# Shaping a minibinder against a LytTR-type domain

The target is an HTH LytTR-type domain-containing protein from Lachnospiraceae, or possibly one domain of it. Its binding site combines helices, strands and loops, with hydrophobic side chains lying among lysines and arginines.

Target sequence: MKINQFRDPGLEEDYMDVHYREYNDEIRRILALTESGNTLWGKREGVQSCLSPEEIYYFETVDRKCFACLKEEVYQVEFGIQSAVERFGPLGFVRISKSAAVNVYKVRQLTADMNMRMQLLLDNGEKVVLNRSYKNEFLQFIKERRMQK

Starting minibinder, 92 residues: HLTDQERPLRLIIQIQIPDFNYEHKDKGEYVEDFEVYEEDGIKYLKLYAKDLFTGETAEITMDQNLNLTSKGGVPVTEDFRKFAEKNMPFVN

Predicted starting complex, target first:
């Protein structure tokens, strides 16, 4: 394994790019050694990047793969929606359907589509569906966070 | 203009309006819209109410101390009062 190290005092923040041919146990163990408590790793075009959970708009499962969707970029993550909610719930992530969880701090407002389904309009202009079965959980989640003030 | 701290509050109220309107439609009670604002250090919730049978409208306003005022042709029923009251903890 090749490691390149650079000291750059001009950086606004420290970062690491991890490049690998296959996501195997060796790579997983190396990533587990990093201090990434609130930090997560996402993959795009074979490149592993460290993501800030505060920049993620939502997680979505498509074809059994989970994705972290940022303002304009999408990264594959190696965990599911339930794990995402458990790990990042304190940062404002709540389940909105069987296959999705949203960052409530990225939600601008509630809207309805032409079929009167509840949709959440996000700050980047995207809309995600708030499933009826998850409405009460969503409501309770945001009520609890509002009362913590 | 709402701050980031006010967005969860708006969502709380927005989610509940369709349920209120469905539950009370047989009485002709309807909430068209709402506004959350602060004036002279006092926080308010305003409901834009409509009577579905008459078409009349009203502005029903509750302050942070649960004092209620109304302007318009829609009576302030217990249903409107309870809706405003249950949301006031989140307004503060």
């Amino acid at each position: 394994m090749k490691i390149n190290q650079f000291r750059d005092p001009g950086l606004e923040e420290d970062y690491m790019d991890v490049h690998y041919r296959e996501y195997n146990d060796e790579i997983r163990r190396i990533l587990a050694l990093t201090e990434s408590g609130n930090t997560l790793w996402g993959k795009r075009e074979g490149v592993q990047s460290c993501l800030s959970p505060e920049e993620i708009y939502y997680f979505e499962t498509v074809d059994r793969k989970c994705f972290a969707c940022l303002k304009e970029e999408v990264y594959q993550v190696e965990f599911g929606i339930q794990s995402a909610v458990e790990r990042f719930g304190p940062l404002g992530f709540v389940r909105i359907s069987k296959s999705a969880a949203v960052n409530v701090y990225k939600v601008r407002q509630l809207t309805a589509d032409m079929n009167m389904r509840m949709q959440l309009l996000l700050d980047n202009g995207e809309k995600v569906v708030l499933n009826r079965s998850y409405k009460n959980e969503f409501l309770q989640f945001i009520k609890e966070r509002r009362m913590q003030k | 203009h709402l701050t980031d701290q006010e967005r969860p509050l708006r969502l709380i109220i927005q989610i509940q309006i369709p349920d209120f309107n469905y539950e009370h439609k047989d009485k002709g009670e309807y909430v068209e819209d709402f506004e959350v604002y602060e004036e002279d250090g006092i926080k308010y919730l305003k409901l834009y109410a409509k009577d579905l049978f008459t078409g009349e409208t009203a502005e029903i306003t509750m302050d942070q101390n649960l004092n209620l005022t109304s302007k318009g042709g829609v009576p302030v029923t217990e249903d409107f009062r309870k809706f405003a009251e249950k949301n006031m903890p989140f307004v503060n």

The structures and binding effects described here are computed predictions, not experimental findings. Each design makes one or more substitutions in the running best, which at first is the starting minibinder.

## The two binder helices and their target partners

The first design makes Gln16Tyr in binder helix 1, where the glutamine only grazes target Leu139. Relative to the running best, Gln16Tyr is predicted to weaken the association. The complex cannot be placed reliably, so contacts offer no explanation, and the substitution is dropped.

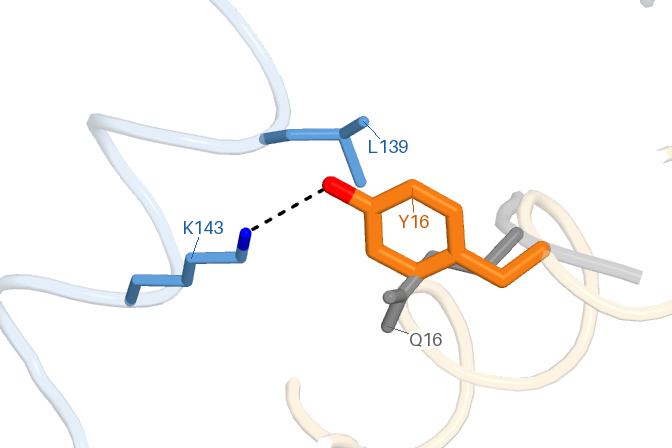
Gln16Tyr beside target Leu139 and Lys143, with the old side chain gray, the new one orange and target residues blue. In every panel, a dashed line is a polar contact in that particular model; the text follows the consensus of the predictions, so the two can differ.

Phe90Asp, in helix 2, replaces a ring that rests against target Lys143, Arg146 and Met147, at a position whose backbone hydrogen-bonds to Arg146. What it produces is weaker predicted binding. No dependable pose emerges, but nearby positive charges are apparently not enough to make aspartate suit this spot.

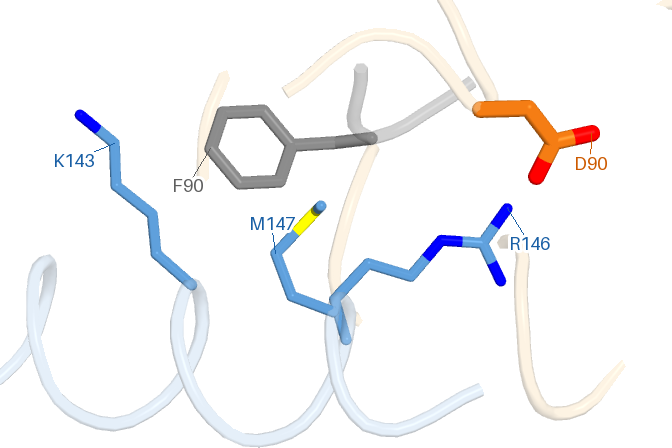
Phe90Asp laid onto the earlier design's pose, with target Lys143, Arg146 and Met147.

Arg7Lys and Phe90Tyr come together, changing the helix 1 arginine that forms a salt bridge with target Asp123 and adding a hydroxyl to the same helix 2 ring. The model estimates that the pair greatly diminishes binding. The bound arrangement is uncertain, and although both changes are chemically conservative, either could be responsible.

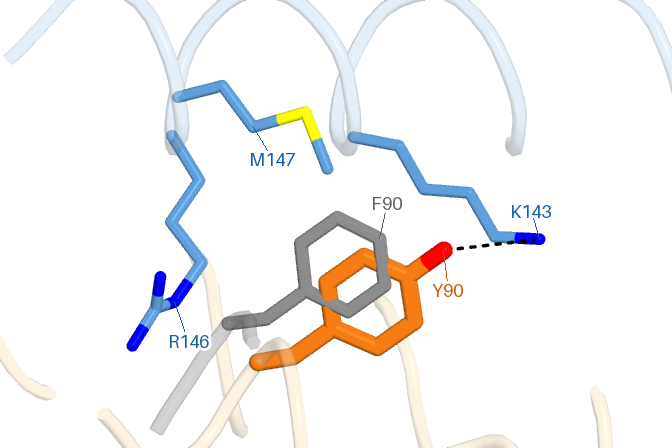
Phe90Tyr with target Lys143, Arg146 and Met147.

Leu11Ile reshapes a helix 1 side chain lying against target Val107 and Gln109. Its predicted affinity falls below that of the running best. There is no trustworthy pose to inspect, though moving the branch closer to the backbone may spoil a close fit. The starting design remains the running best.

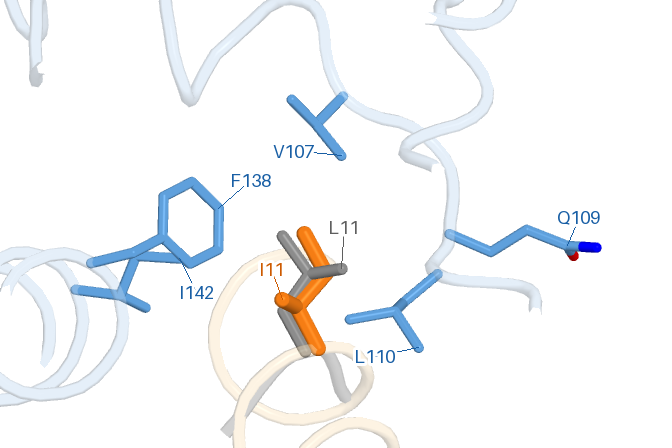
Leu11Ile among target Val107, Gln109, Leu110, Phe138 and Ile142.

## Helix 1 between the target's strand and helix

The next design combines Gln16Tyr with Pro18Gly. Binder Gln16 brushes target Leu139, while Pro18 has no lasting target contact. Relative to the running best, the pair strengthens the modelled association, and both substitutions are carried forward.

Tyr16 now lies against target Leu139 and Lys143 and hydrogen-bonds to the lysine, while Gly18 lightly touches target Ala112 and Met116. Farther along, binder Tyr22 meets target Asn115 and Met116, and binder Lys25 meets target Met114. In exchange, binder Ile12 and Val91 lose contacts with target Arg146, and binder Phe90 leaves target Met147. Since Tyr16 alone fares worse, context matters: removing a proline may relax the helix enough to seat the tyrosine and reach the target loop.

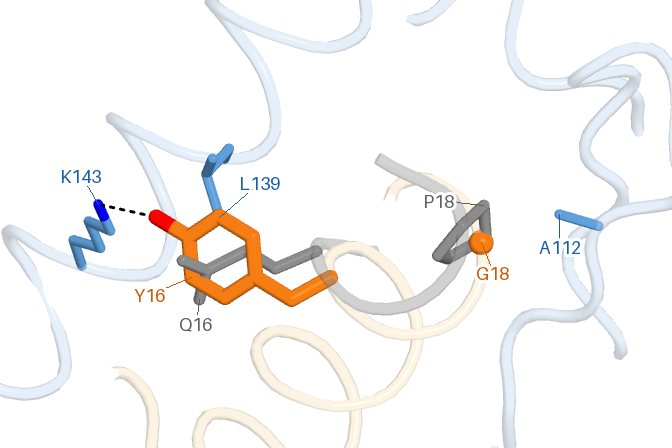
Gln16Tyr and Pro18Gly with target Ala112, Leu139 and Lys143.

Gln14Phe and Ile15Val alter neighbours in helix 1. Gln14 contacts target Gln109 and Leu110 and hydrogen-bonds to the Leu110 backbone, and Ile15 nestles among target Leu110, Lys135, Phe138 and Leu139. What the pair produces is much weaker predicted binding, so it is discarded.

Phe14 keeps the packing but cannot make the hydrogen bond. The shorter Val15 no longer reaches target Phe138, which binder Leu11 now touches, and binder Ile12 and Tyr22 lose target Lys143 and Asn115, respectively. The missing bond and the reduced hydrophobic bulk are both plausible causes.

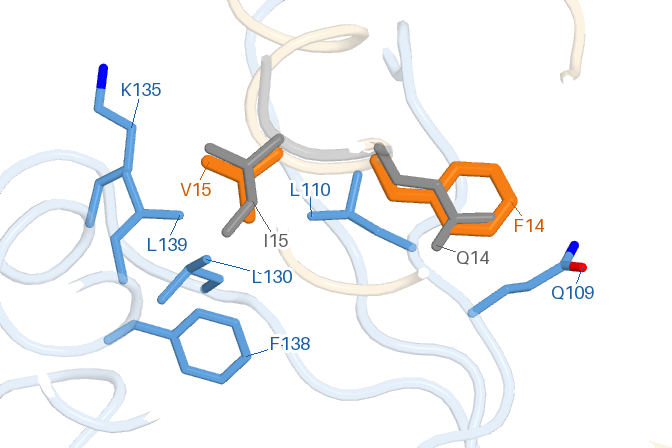
Gln14Phe and Ile15Val with target Gln109, Leu110, Leu130, Lys135, Phe138 and Leu139.

## Along helix 2

Phe90Gln replaces a residue that, in the running best, leans on target Lys143 and bonds through its backbone to target Arg146. The model estimates that this boosts binding, and Gln90 is kept.

The backbone hydrogen bond survives, the Lys143 packing goes, and binder Leu9 gains contact with target Arg146. The ring therefore seems dispensable. A neutral, flexible side chain may let the binder settle around the arginine in a way that the shorter, charged aspartate does not, although aspartate was tried in an earlier background.

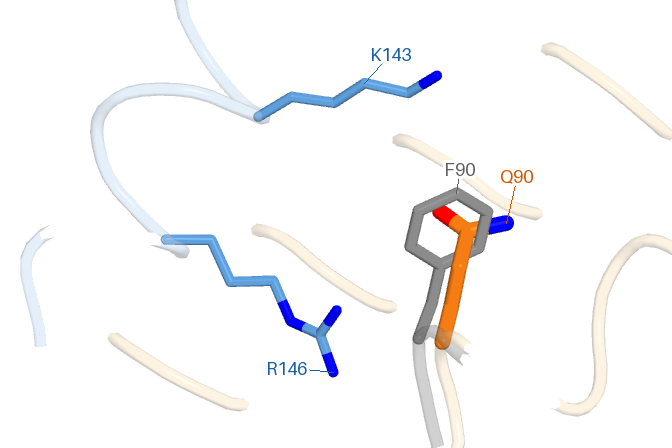
Phe90Gln with target Lys143 and Arg146.

Phe80Tyr adds a hydroxyl to a helix 2 residue that makes no persistent contact with the target. Predicted affinity stays about level with the running best. Tyr80 does not engage the target either, which probably explains the result, and Phe80 stays.

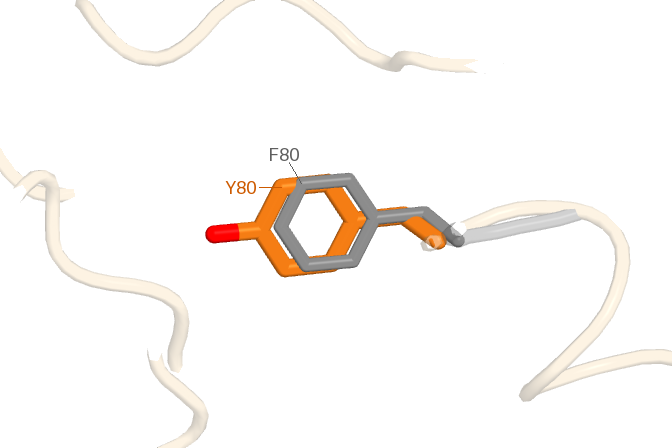
Phe80Tyr, with no target residue near enough to draw.

## Helix 1 and the target's basic residues

Tyr16Arg replaces the ring that covers target Leu139 and hydrogen-bonds to target Lys143. Relative to the running best, it sharply weakens the computed association and is rejected. No reliable pose is found, but arginine would plausibly give up ring packing while bringing positive charge next to the lysine.

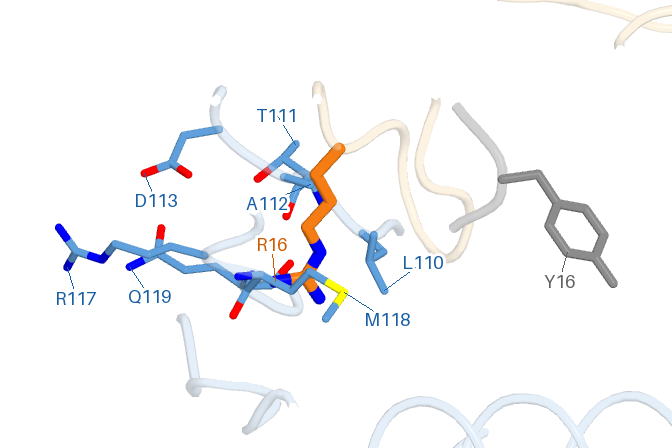
Tyr16Arg laid onto the earlier design's pose, with target residues including Leu110, Ala112, Asp113, Arg117 and Met118.

Leu9Asp puts an acid where the binder's leucine rests on target Arg146. The result is weaker predicted binding, so Leu9 stays. Asp9 does form a salt bridge with Arg146, but hydrogen bonds are lost between the binder's Gln90 backbone and that arginine, and between binder Arg7 and the target's Val107 backbone. The charge pair probably fails to repay the packing and bonds it displaces.

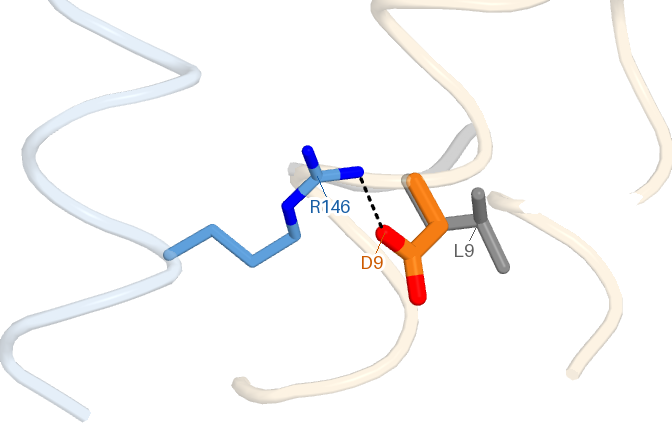
Leu9Asp with target Arg146.

Gln5Arg and Gln14Met change two helix 1 glutamines. Gln5 skims target Arg146 and Lys149, while Gln14 lies along target Gln109 and Leu110 and bonds to the latter's backbone. The model estimates that the pair diminishes binding severely, and neither is kept. The pose is unresolved. Methionine cannot supply the glutamine's hydrogen bond, and arginine adds positive charge near basic residues, so either or both may be at fault.

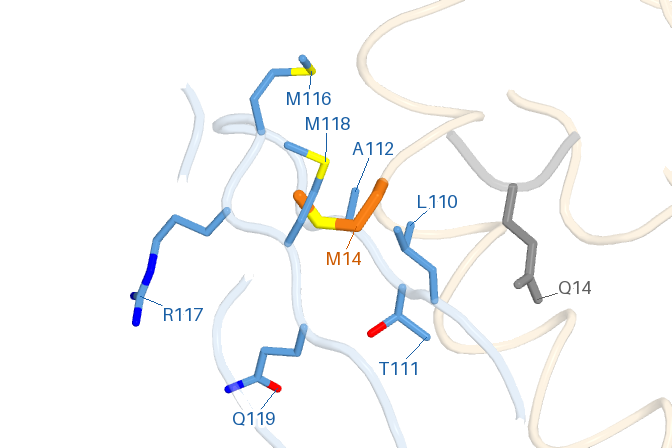
Gln14Met laid onto the earlier design's pose, with target residues including Leu110, Thr111, Ala112, Met116 and Met118.

Leu9Ser swaps the leucine against target Arg146 for a small polar residue. Predicted affinity drops compared with the running best, which stays unchanged. Ser9 hardly reaches the arginine, binder Gln90 trades its backbone hydrogen bond to Arg146 for a side-chain one, and binder Leu52 picks up target Met114. Together with the aspartate result, this suggests that leucine's nonpolar bulk helps hold the arginine in place.

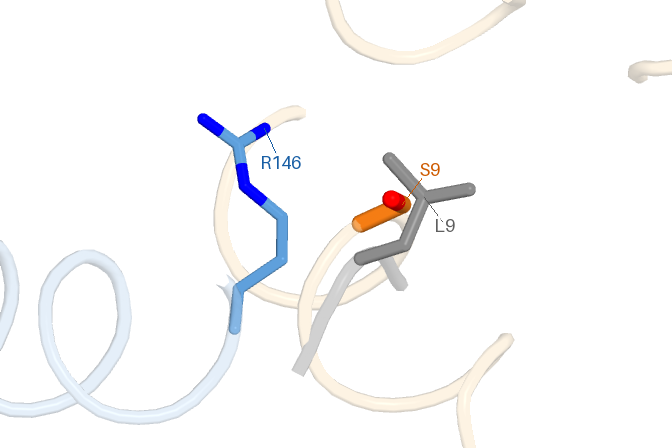
Leu9Ser with target Arg146.

## The target-facing turns of helix 1

Pro8Phe replaces a proline early in helix 1 that contacts target Arg146. Relative to the running best, it strengthens the predicted association and is carried forward.

Phe8 reaches target Val104, Tyr105, Ile142 and Arg145 while still touching Arg146. Binder Gln5 also gains packing and a backbone hydrogen bond with Arg146. The ring likely fills a largely hydrophobic pocket that proline is too small to occupy.

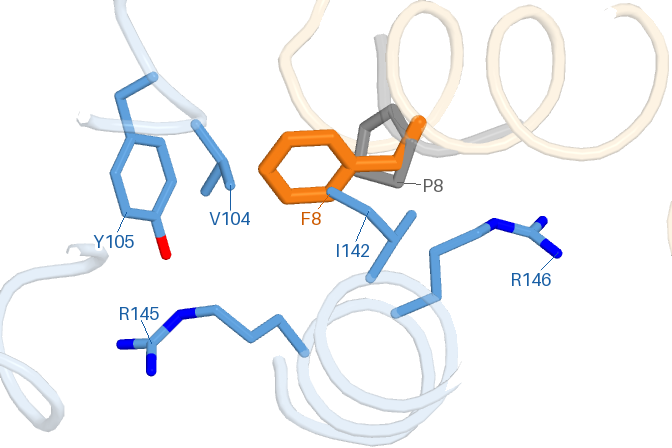
Pro8Phe among target Val104, Tyr105, Ile142, Arg145 and Arg146.

Gln5Trp and Ile12Leu change the glutamine now engaged with target Arg146 and the isoleucine seated on target Leu139, Ile142 and Lys143. What they produce is weaker modelled binding, and both are dropped.

Trp5 still lies against Arg146 but loses the backbone hydrogen bond, whereas Leu12 keeps the isoleucine's partners and adds Arg146. Binder Asp4 also comes close to target Asp25. The lost bond and the like charges may explain the decline, but neither substitution is tested alone.

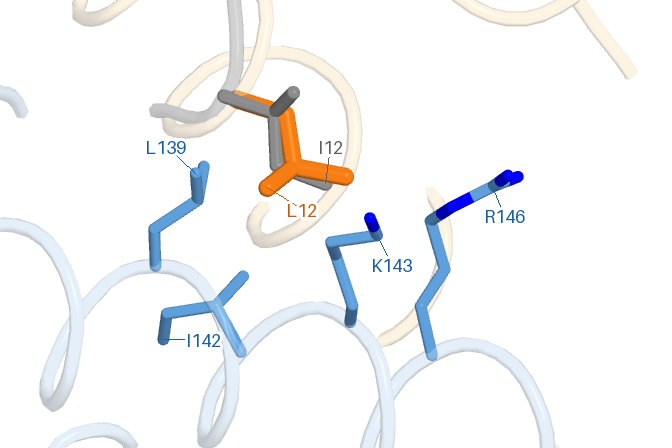
Ile12Leu with target Leu139, Ile142, Lys143 and Arg146.

Gln5Lys and Gly18Val alter the same partner of target Arg146 and the glycine that grazes target Ala112 and Met116. The model estimates that binding is essentially unchanged, so the pair is not adopted.

Lys5 keeps the Arg146 contacts and adds a hydrogen bond to the backbone of target Gln148. Val18 meets target Ala112 and Met118, and binder Ile15 and Asp19 gain packing with target Met118 and Lys135, respectively. However, binder Tyr22 loses its packing with target Asn115, as do binder Lys25 and Tyr30 with target Met114. Gains and losses appear to cancel, and position 18 does not seem to require glycine.

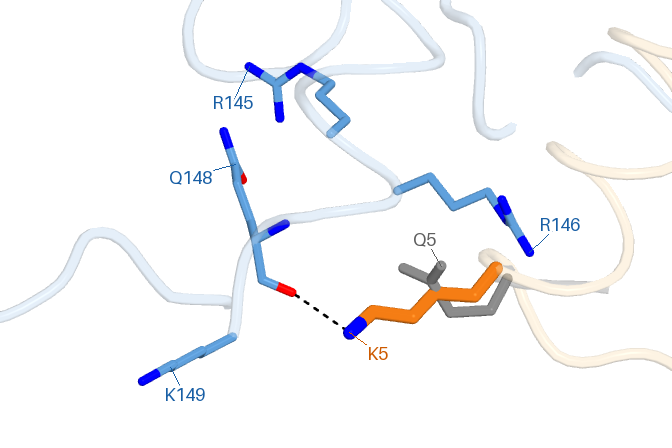
Gln5Lys with target Arg145, Arg146, Gln148 and Lys149.

Leu11Ser shrinks the binder side chain that sits against target Val107, Gln109 and Leu110. Predicted affinity falls far below that of the running best, and Leu11 stays. No pose is dependable enough to show contacts. With isoleucine also faring worse, the position probably needs both the hydrophobic bulk and the shape of leucine.

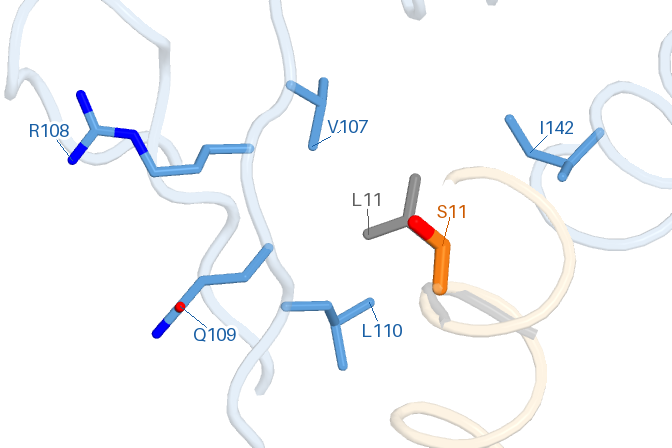
Leu11Ser laid onto the earlier design's pose, with target Val107, Arg108, Gln109, Leu110 and Ile142.

## The whole interface

The best design overall carries Pro8Phe, Gln16Tyr, Pro18Gly and Phe90Gln. It is predicted to bind far better than the starting minibinder, and its interface is modelled with confidence.

Final sequence: HLTDQERFLRLIIQIYIGDFNYEHKDKGEYVEDFEVYEEDGIKYLKLYAKDLFTGETAEITMDQNLNLTSKGGVPVTEDFRKFAEKNMPQVN

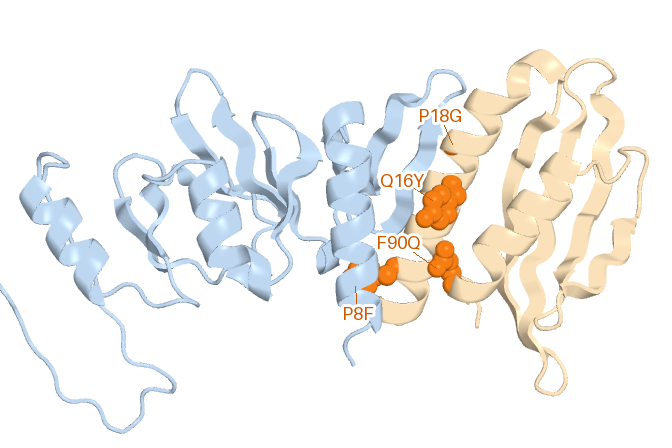
The final complex, with the target pale blue, the binder pale orange and side chains that differ from the start as orange spheres.

The predictions favor a binder whose first helix presents a well-fitted hydrophobic face. That means an aromatic ring at position 8 reaching target Val104, Tyr105 and Ile142, leucine at 9 against target Arg146, and leucine at 11 against target Val107, Gln109 and Leu110. Isoleucines at 12 and 15 complete the face around target Leu139, though each was changed only alongside another residue. Tyrosine suits position 16 once the proline at 18 is replaced by glycine.

Polar contacts frame this face: binder Gln14 with the backbone of target Leu110, binder Arg7 and Asp19 with target Asp123 and Lys135, and the binder backbone at 5 and 90 with target Arg146. Neutral glutamine is the favored side chain at 90. Binder Tyr22, Lys25 and Tyr30 extend the interface over target Met114 to Met116.

The predictions argue against small polar residues at 9 or 11, isoleucine at 11, arginine at 16 and, less certainly, giving up the hydrogen bond at 14. They also disfavor aspartate at 9 or 90, despite the target's nearby positive charges. Around target Arg146, they favor nonpolar packing with the backbone hydrogen bonds kept intact.